# Reading a minibinder interface on 8-oxo-dGTP diphosphatase

The target is 8-oxo-dGTP diphosphatase, an enzyme that hydrolyzes an oxidized nucleotide before it can enter DNA.

Target sequence: MAVVRDGLVLAAYRPGDDGGWEFPGGKVEPGETDEQAAVREIREELDLEIKVGESLGPGVDISPEYRLHVYLATAVGGDPVLREHSELRWFAAAELDERDWLAPDRPFVRVLRTSL

The site spans several target strands and neighboring helices and loops. The 64-residue minibinder meets it with two strands, a long helix and connecting loops.

Starting binder: SDAVAFGLLMDEEGEGMLAILTRRPDAPRRRRRDEDEDLARARRRAAPIFVEMFAEWRRRRRRQ

Predicted starting complex, target first:
Amino acid sequence: MAVVRDGLVLAAYRPGDDGGWEFPGGKVEPGETDEQAAVREIREELDLEIKVGESLGPGVDISPEYRLHVYLATAVGGDPVLREHSELRWFAAAELDERDWLAPDRPFVRVLRTSL
Amino acid sequence: SDAVAFGLLMDEEGEGMLAILTRRPDAPRRRRRDEDEDLARARRRAAPIFVEMFAEWRRRRRRQ
């Protein structure tokens, strides 16, 4: 999950031989709403409390399998702390080099570098 | 549900947007390996859409 605040991108380093930078993320658990799962994951992984606000529409079908939903959100407490990774860092747009990132996240890195 | 938190974009005041990807109810049945690839493709397609939505939202806030 990509987290951007004040023009800085939050990333976690995954150590190992195939190590690299990645966006934090996790799975939705059964019995949760989508919003509840997102709030829980952000709290658990980043120690960041958010309040999910208004939905910005019914969602966008972006592939045969997935739909994108977007909500307003507000940080209401906490500082981001990575609980599941060994290193946590904020990156400025000029510091984003997709070659240092794990492959699944490189497309998002490219978009963020040009849009920040 | 089969939702995945995809991204959180915020300004310096902590106001922003949360993006979630959900599996469509009419999605084809898939093996696990194919589902990972489906999700990866969905993340690639969603990224520019979400970033543009956030940029437009920020632009409107600055004018108001």

Nothing here is measured: all structures and binding effects are computational predictions. Each step alters the incumbent, the best design so far, and is compared with it.

## 1. Position 20

The first substitution is I to R at position 20, in the binder's second strand, where isoleucine rests against target D34, E35, A38 and Y71. Judged against the incumbent, it confers no change in predicted binding and is dropped. Arginine forms a salt bridge with target D34 and a hydrogen bond to Y71, perhaps offsetting the lost packing against E35 and A38.

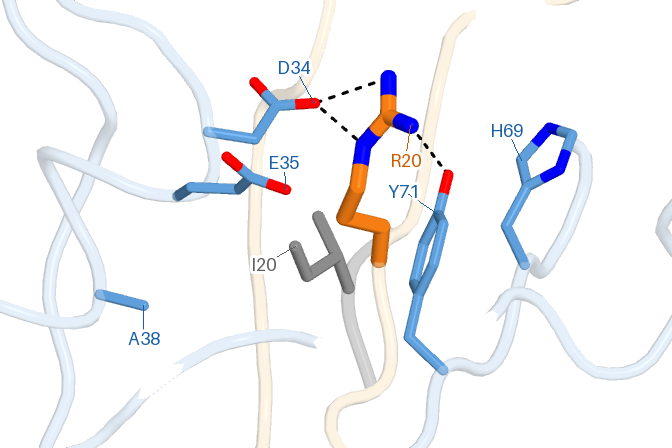
I to R at position 20 beside target D34, E35, A38, H69 and Y71, with the old side chain gray, the new one orange and target residues blue. Throughout, dashed lines are the polar contacts of just the one model drawn; the discussion ignores those that don't recur across predictions.

## 2. Position 15

E to L at position 15 alters a binder loop residue touching target T74. The substitution leaves predicted binding as is and is not kept. Leucine makes the same contact, which apparently needs no charge.

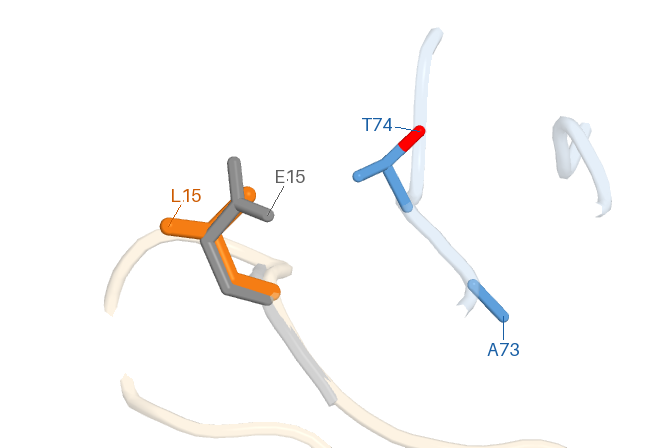
E to L at position 15, near target A73 and T74.

## 3. Position 2

D to S at position 2 replaces a first-strand aspartate that only grazes target Y66. The binder bearing it is predicted to engage the target more tightly, and becomes the incumbent. Serine's backbone hydrogen-bonds with target V28, while binder V4 reaches target V28 and binder F6 reaches target A38 and E41. A small, neutral residue may let the strand settle differently.

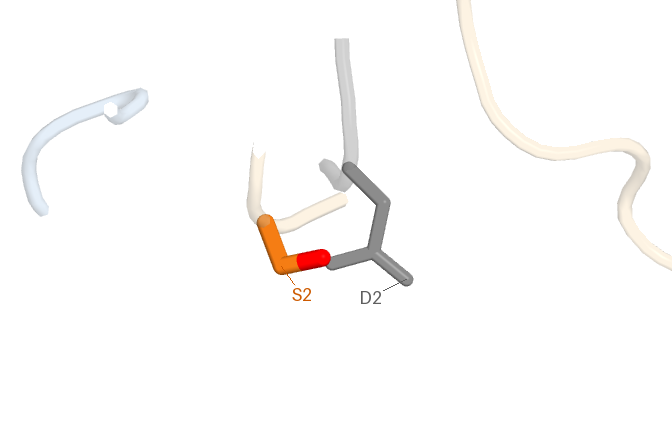
D to S at position 2, with the old binder overlaid on the new pose and no target residue near enough to draw.

## 4. Positions 1, 20 and 43

This step combines S to H at position 1, I to S at position 20 and R to W at position 43. Binder S1 brushes target V28, I20 covers target D34, E35, A38 and Y71, and helical R43 pairs with target E22. With these substitutions, the modelled binder holds the target less firmly, so the incumbent stays. Histidine skims target E32, serine hydrogen-bonds to D34, and tryptophan meets F108. The lost packing or salt bridge could be responsible, but neither is isolated.

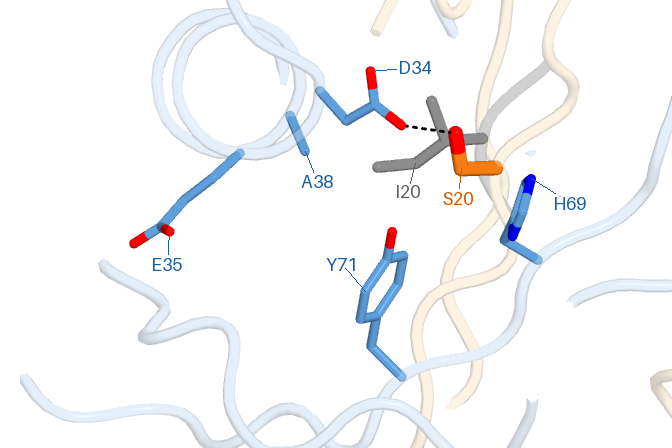
I to S at position 20, near target D34, E35, A38, H69 and Y71.

## 5. Positions 12, 39 and 58

Next come E to N at position 12, L to Y at position 39 and R to K at position 58. The old residues touch target R5, Y66 and L116, respectively. The set is classed as neutral for predicted affinity and is dropped. Asparagine meets target D6, tyrosine keeps Y66 and adds K27, and lysine finds no lasting partner. These changes may be minor or may cancel.

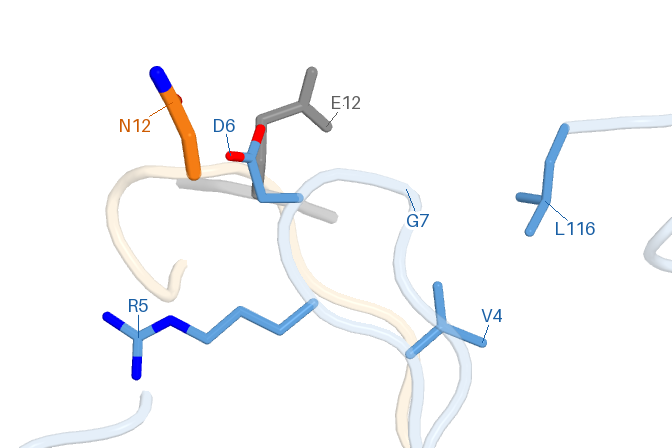
E to N at position 12, near target V4, R5, D6 and G7.

## 6. Position 22

T to S at position 22 trims a second-strand residue that touches target D34 and pairs with the R67 backbone. Judged against the incumbent, it confers no change in computed binding and is set aside. Serine preserves the pairing and hydrogen-bonds to target D34, so threonine's methyl group seems dispensable.

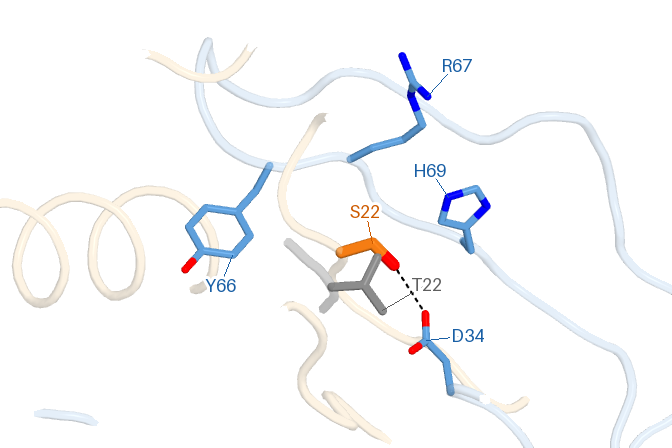
T to S at position 22, near target D34, Y66, R67 and H69.

## 7. Position 18

L to A at position 18 shortens a second-strand side chain lying against target A38 and V52. The substitution weakens predicted binding and is discarded. The backbone hydrogen bond with target Y71 survives, but both packing contacts disappear. Alanine probably leaves this hydrophobic patch underfilled.

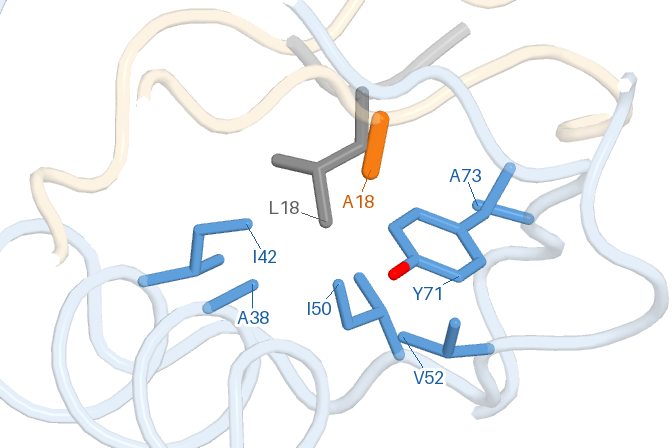
L to A at position 18, among target A38, I42, I50, V52 and Y71.

## 8. Positions 18, 24 and 55

Here L to F at position 18 accompanies R to E at position 24 and A to V at position 55. Binder L18 contacts target A38 and V52, and A55 grazes target S115. Binder R24 lies along target P64 through R67, forming a salt bridge with D61.

This binder is expected to engage the target less tightly, so the incumbent stands. Phenylalanine keeps leucine's partners and adds target Y71, valine meets S115, and glutamate retains only a glancing contact with E65. Placing an acid beside an acidic loop is the likeliest cause, though it is not tested alone.

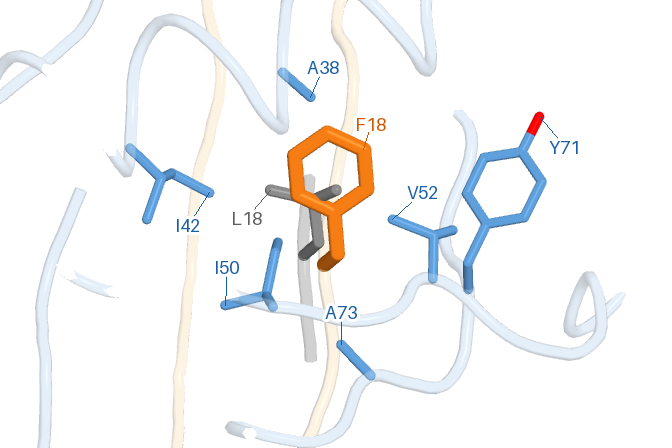
L to F at position 18, among target A38, I42, I50, V52 and Y71.

## 9. Position 14

G to Q at position 14 adds a side chain to a loop residue whose backbone hydrogen-bonds with target A75. With glutamine, the modelled binder holds the target just as firmly, and glycine is retained. The bond persists and the side chain touches A75, suggesting spare room but little to gain.

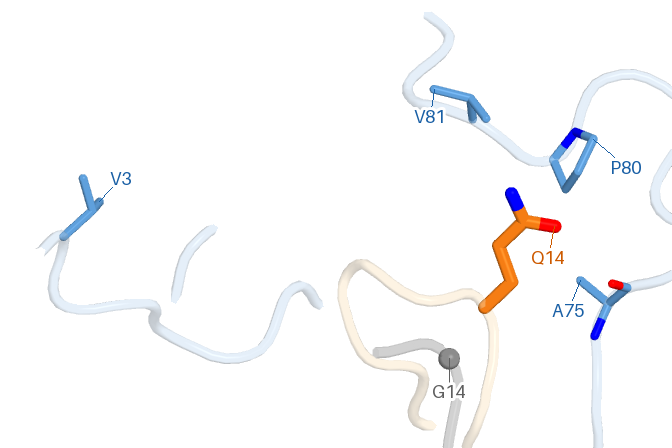
G to Q at position 14, near target V3, A75, P80 and V81.

## 10. Position 58

R to A at position 58 shortens a late helix residue touching target L116. It is classed as neutral for predicted affinity and is not adopted. Alanine contacts target S115 instead. Together with the lysine in step 5, this suggests a peripheral position.

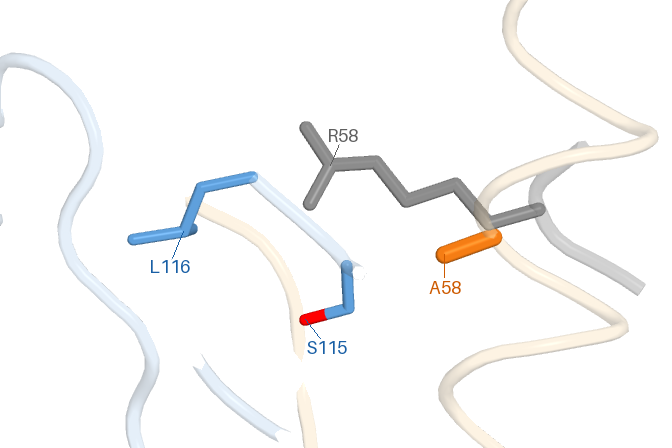
R to A at position 58, near target S115 and L116.

## 11. Position 45

R to K at position 45 changes a helix residue that touches target I62 and hydrogen-bonds to its backbone. Judged against the incumbent, it confers no change in predicted binding, so arginine stays. Lysine keeps the packing without the hydrogen bond, which evidently contributes little.

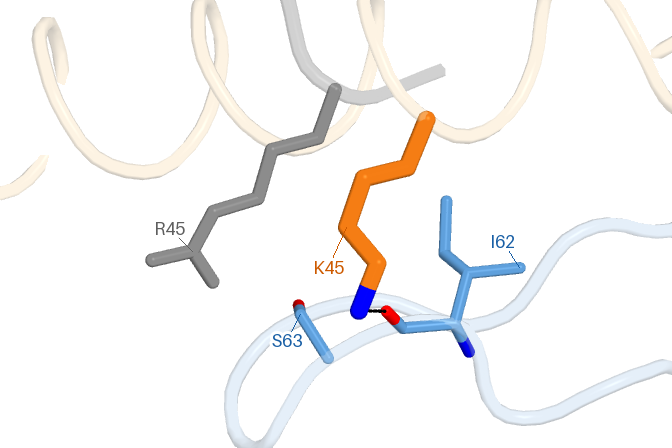
R to K at position 45, near target I62 and S63.

## 12. Positions 4, 38 and 51

This step joins V to F at position 4, D to A at position 38 and V to R at position 51. Binder V4 touches target V28, binder D38 sits near the like charge of target E65, and binder V51 contacts target V111 and L112.

The combination strengthens predicted binding and becomes the incumbent. Phenylalanine spreads across target G26, K27, V28, A37 and A38. Alanine touches target E65 without repelling it, and arginine lies against L96 and W101. Broader packing and relieved repulsion are both plausible, but this step cannot divide the credit.

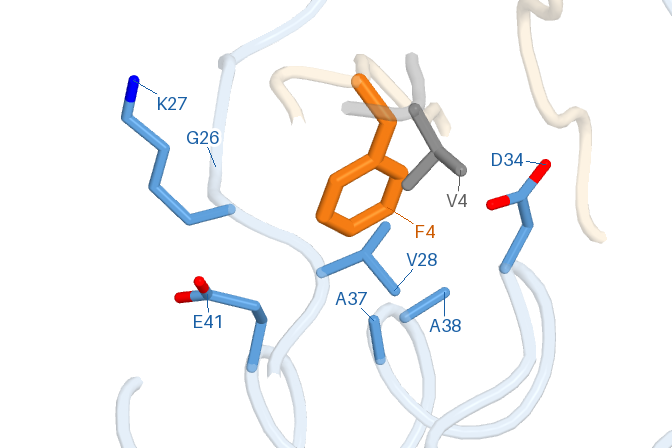
V to F at position 4, among target G26, K27, V28, A37 and A38.

## 13. Positions 16, 18 and 19

G to R at position 16, L to K at position 18 and A to V at position 19 arrive together. Binder G16 pairs with the target A73 backbone, L18 contacts target A38 and V52, and A19 touches target F23 and L68. This binder is predicted to engage the target far less tightly and is discarded. It cannot be placed reliably, so no new contacts can be read. Burying lysine's charge or crowding the strand might explain this.

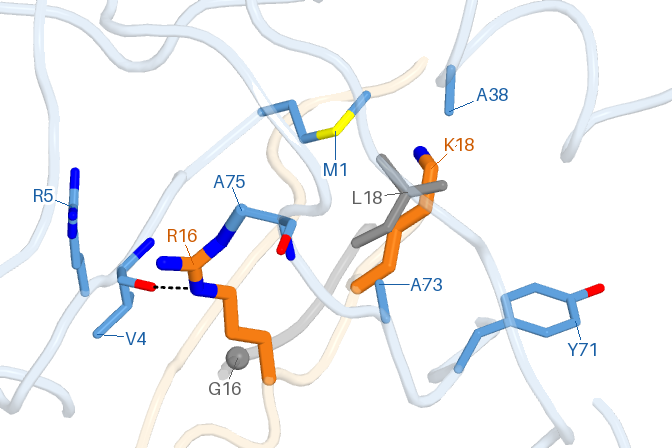
L to K at position 18 and G to R at position 16, near target A38, Y71, A73 and A75.

## 14. Position 35

E to D at position 35 shortens a helix residue that hydrogen-bonds to target Y66. With aspartate, the modelled binder holds the target just as firmly, and the incumbent stays. The shorter acid only brushes Y66, so that bond appears optional.

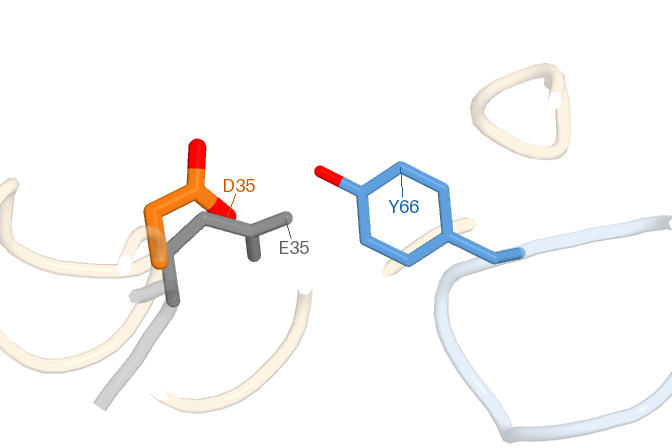
E to D at position 35, beside target Y66.

## 15. Position 51

R to V at position 51 restores the original helix residue where arginine contacts target L96 and W101. The substitution is classed as reducing predicted affinity and is dropped. Valine returns to target V111 and the pose moves, costing binder S2 and F4 their backbone bonds with target V28 and G26. Arginine therefore matters in this background, perhaps because its reach stabilizes the whole arrangement.

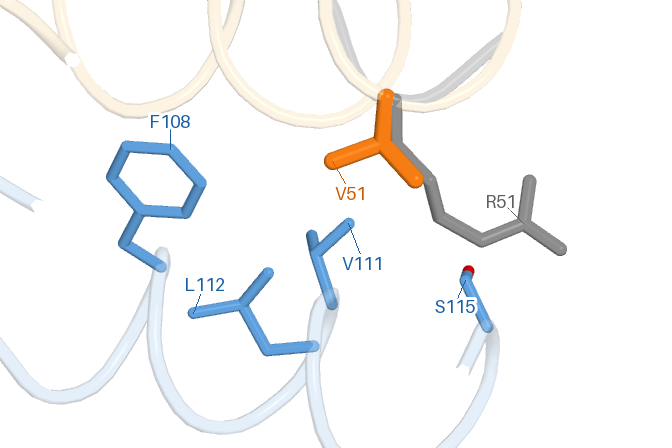
R to V at position 51, with the old binder overlaid on the new pose, near target F108, V111, L112 and S115.

## 16. Positions 21, 39 and 45

L to I at position 21 comes with L to G at position 39 and R to E at position 45. Binder L21 touches target I62, Y66 and L68, L39 touches target Y66, and R45 hydrogen-bonds to the target I62 backbone. Judged against the incumbent, the set confers diminished predicted binding and is not kept. The binder repositions, with isoleucine retaining only Y66 and the other two scarcely reaching their partners. Thinner packing or a glycine-loosened helix could contribute.

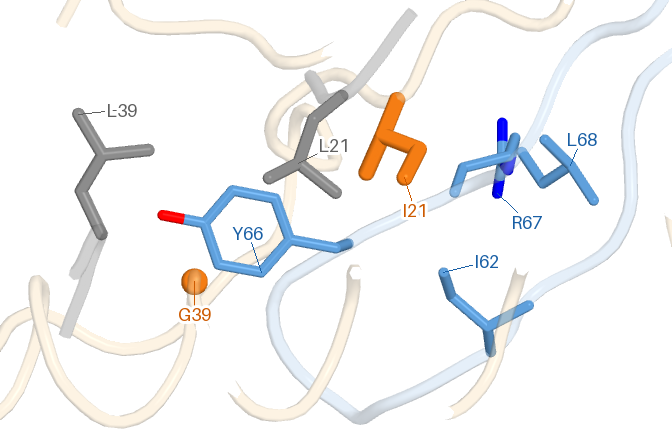
L to I at position 21 and L to G at position 39, near target I62, Y66, R67 and L68.

## 17. Position 46

A to W at position 46 enlarges a helix residue resting on target F23. The substitution weakens predicted binding and is discarded. Tryptophan reaches target I62, L68 and F108, but the pose changes, and binder L8 and M10 lose their backbone bonds with target A12 and L10. The ring is probably too bulky for the incumbent's arrangement.

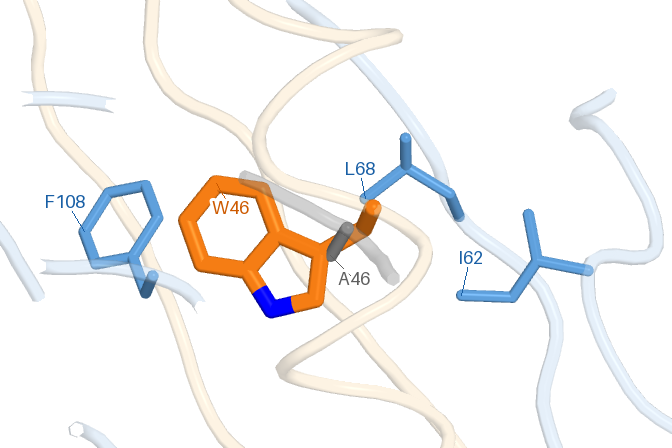
A to W at position 46, with the old binder overlaid on the new pose, near target I62, L68 and F108.

## The resulting design

The best design comes from step 12, carrying serine at position 2, phenylalanine at 4, alanine at 38 and arginine at 51. Its interface is confidently modelled, and its predicted binding exceeds that of the start.

Final binder: SSAFAFGLLMDEEGEGMLAILTRRPDAPRRRRRDEDEALARARRRAAPIFREMFAEWRRRRRRQ

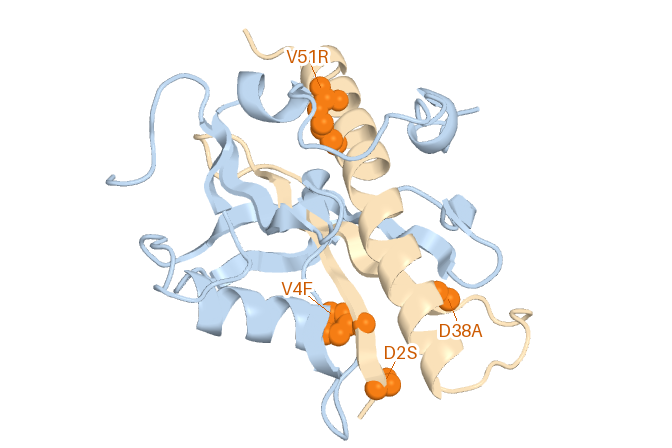
The final complex, with the target pale blue, the binder pale orange and side chains that differ from the start as orange spheres.

## What this target wants

The predictions favor two binder strands that pair with the target's backbone, supported by well-fitted side chains. Single substitutions support serine over aspartate at position 2, leucine over alanine at 18, small alanine over tryptophan at 46, and long arginine over valine at 51.

Evidence from combined substitutions is less certain. It favors an aromatic residue at binder position 4, an uncharged one at 38, and arginine at 24 facing the target's acidic loop. Binder positions 14, 15, 22, 35 and 58 tolerate the replacements tried, as do arginine at 20 and lysine at 45.

The models argue against underfilling the hydrophobic patch at binder position 18 and, more tentatively, against putting charge there or placing acids near target D61 and E65. Extra bulk also deserves caution, since new contacts can come at the expense of strand pairing elsewhere.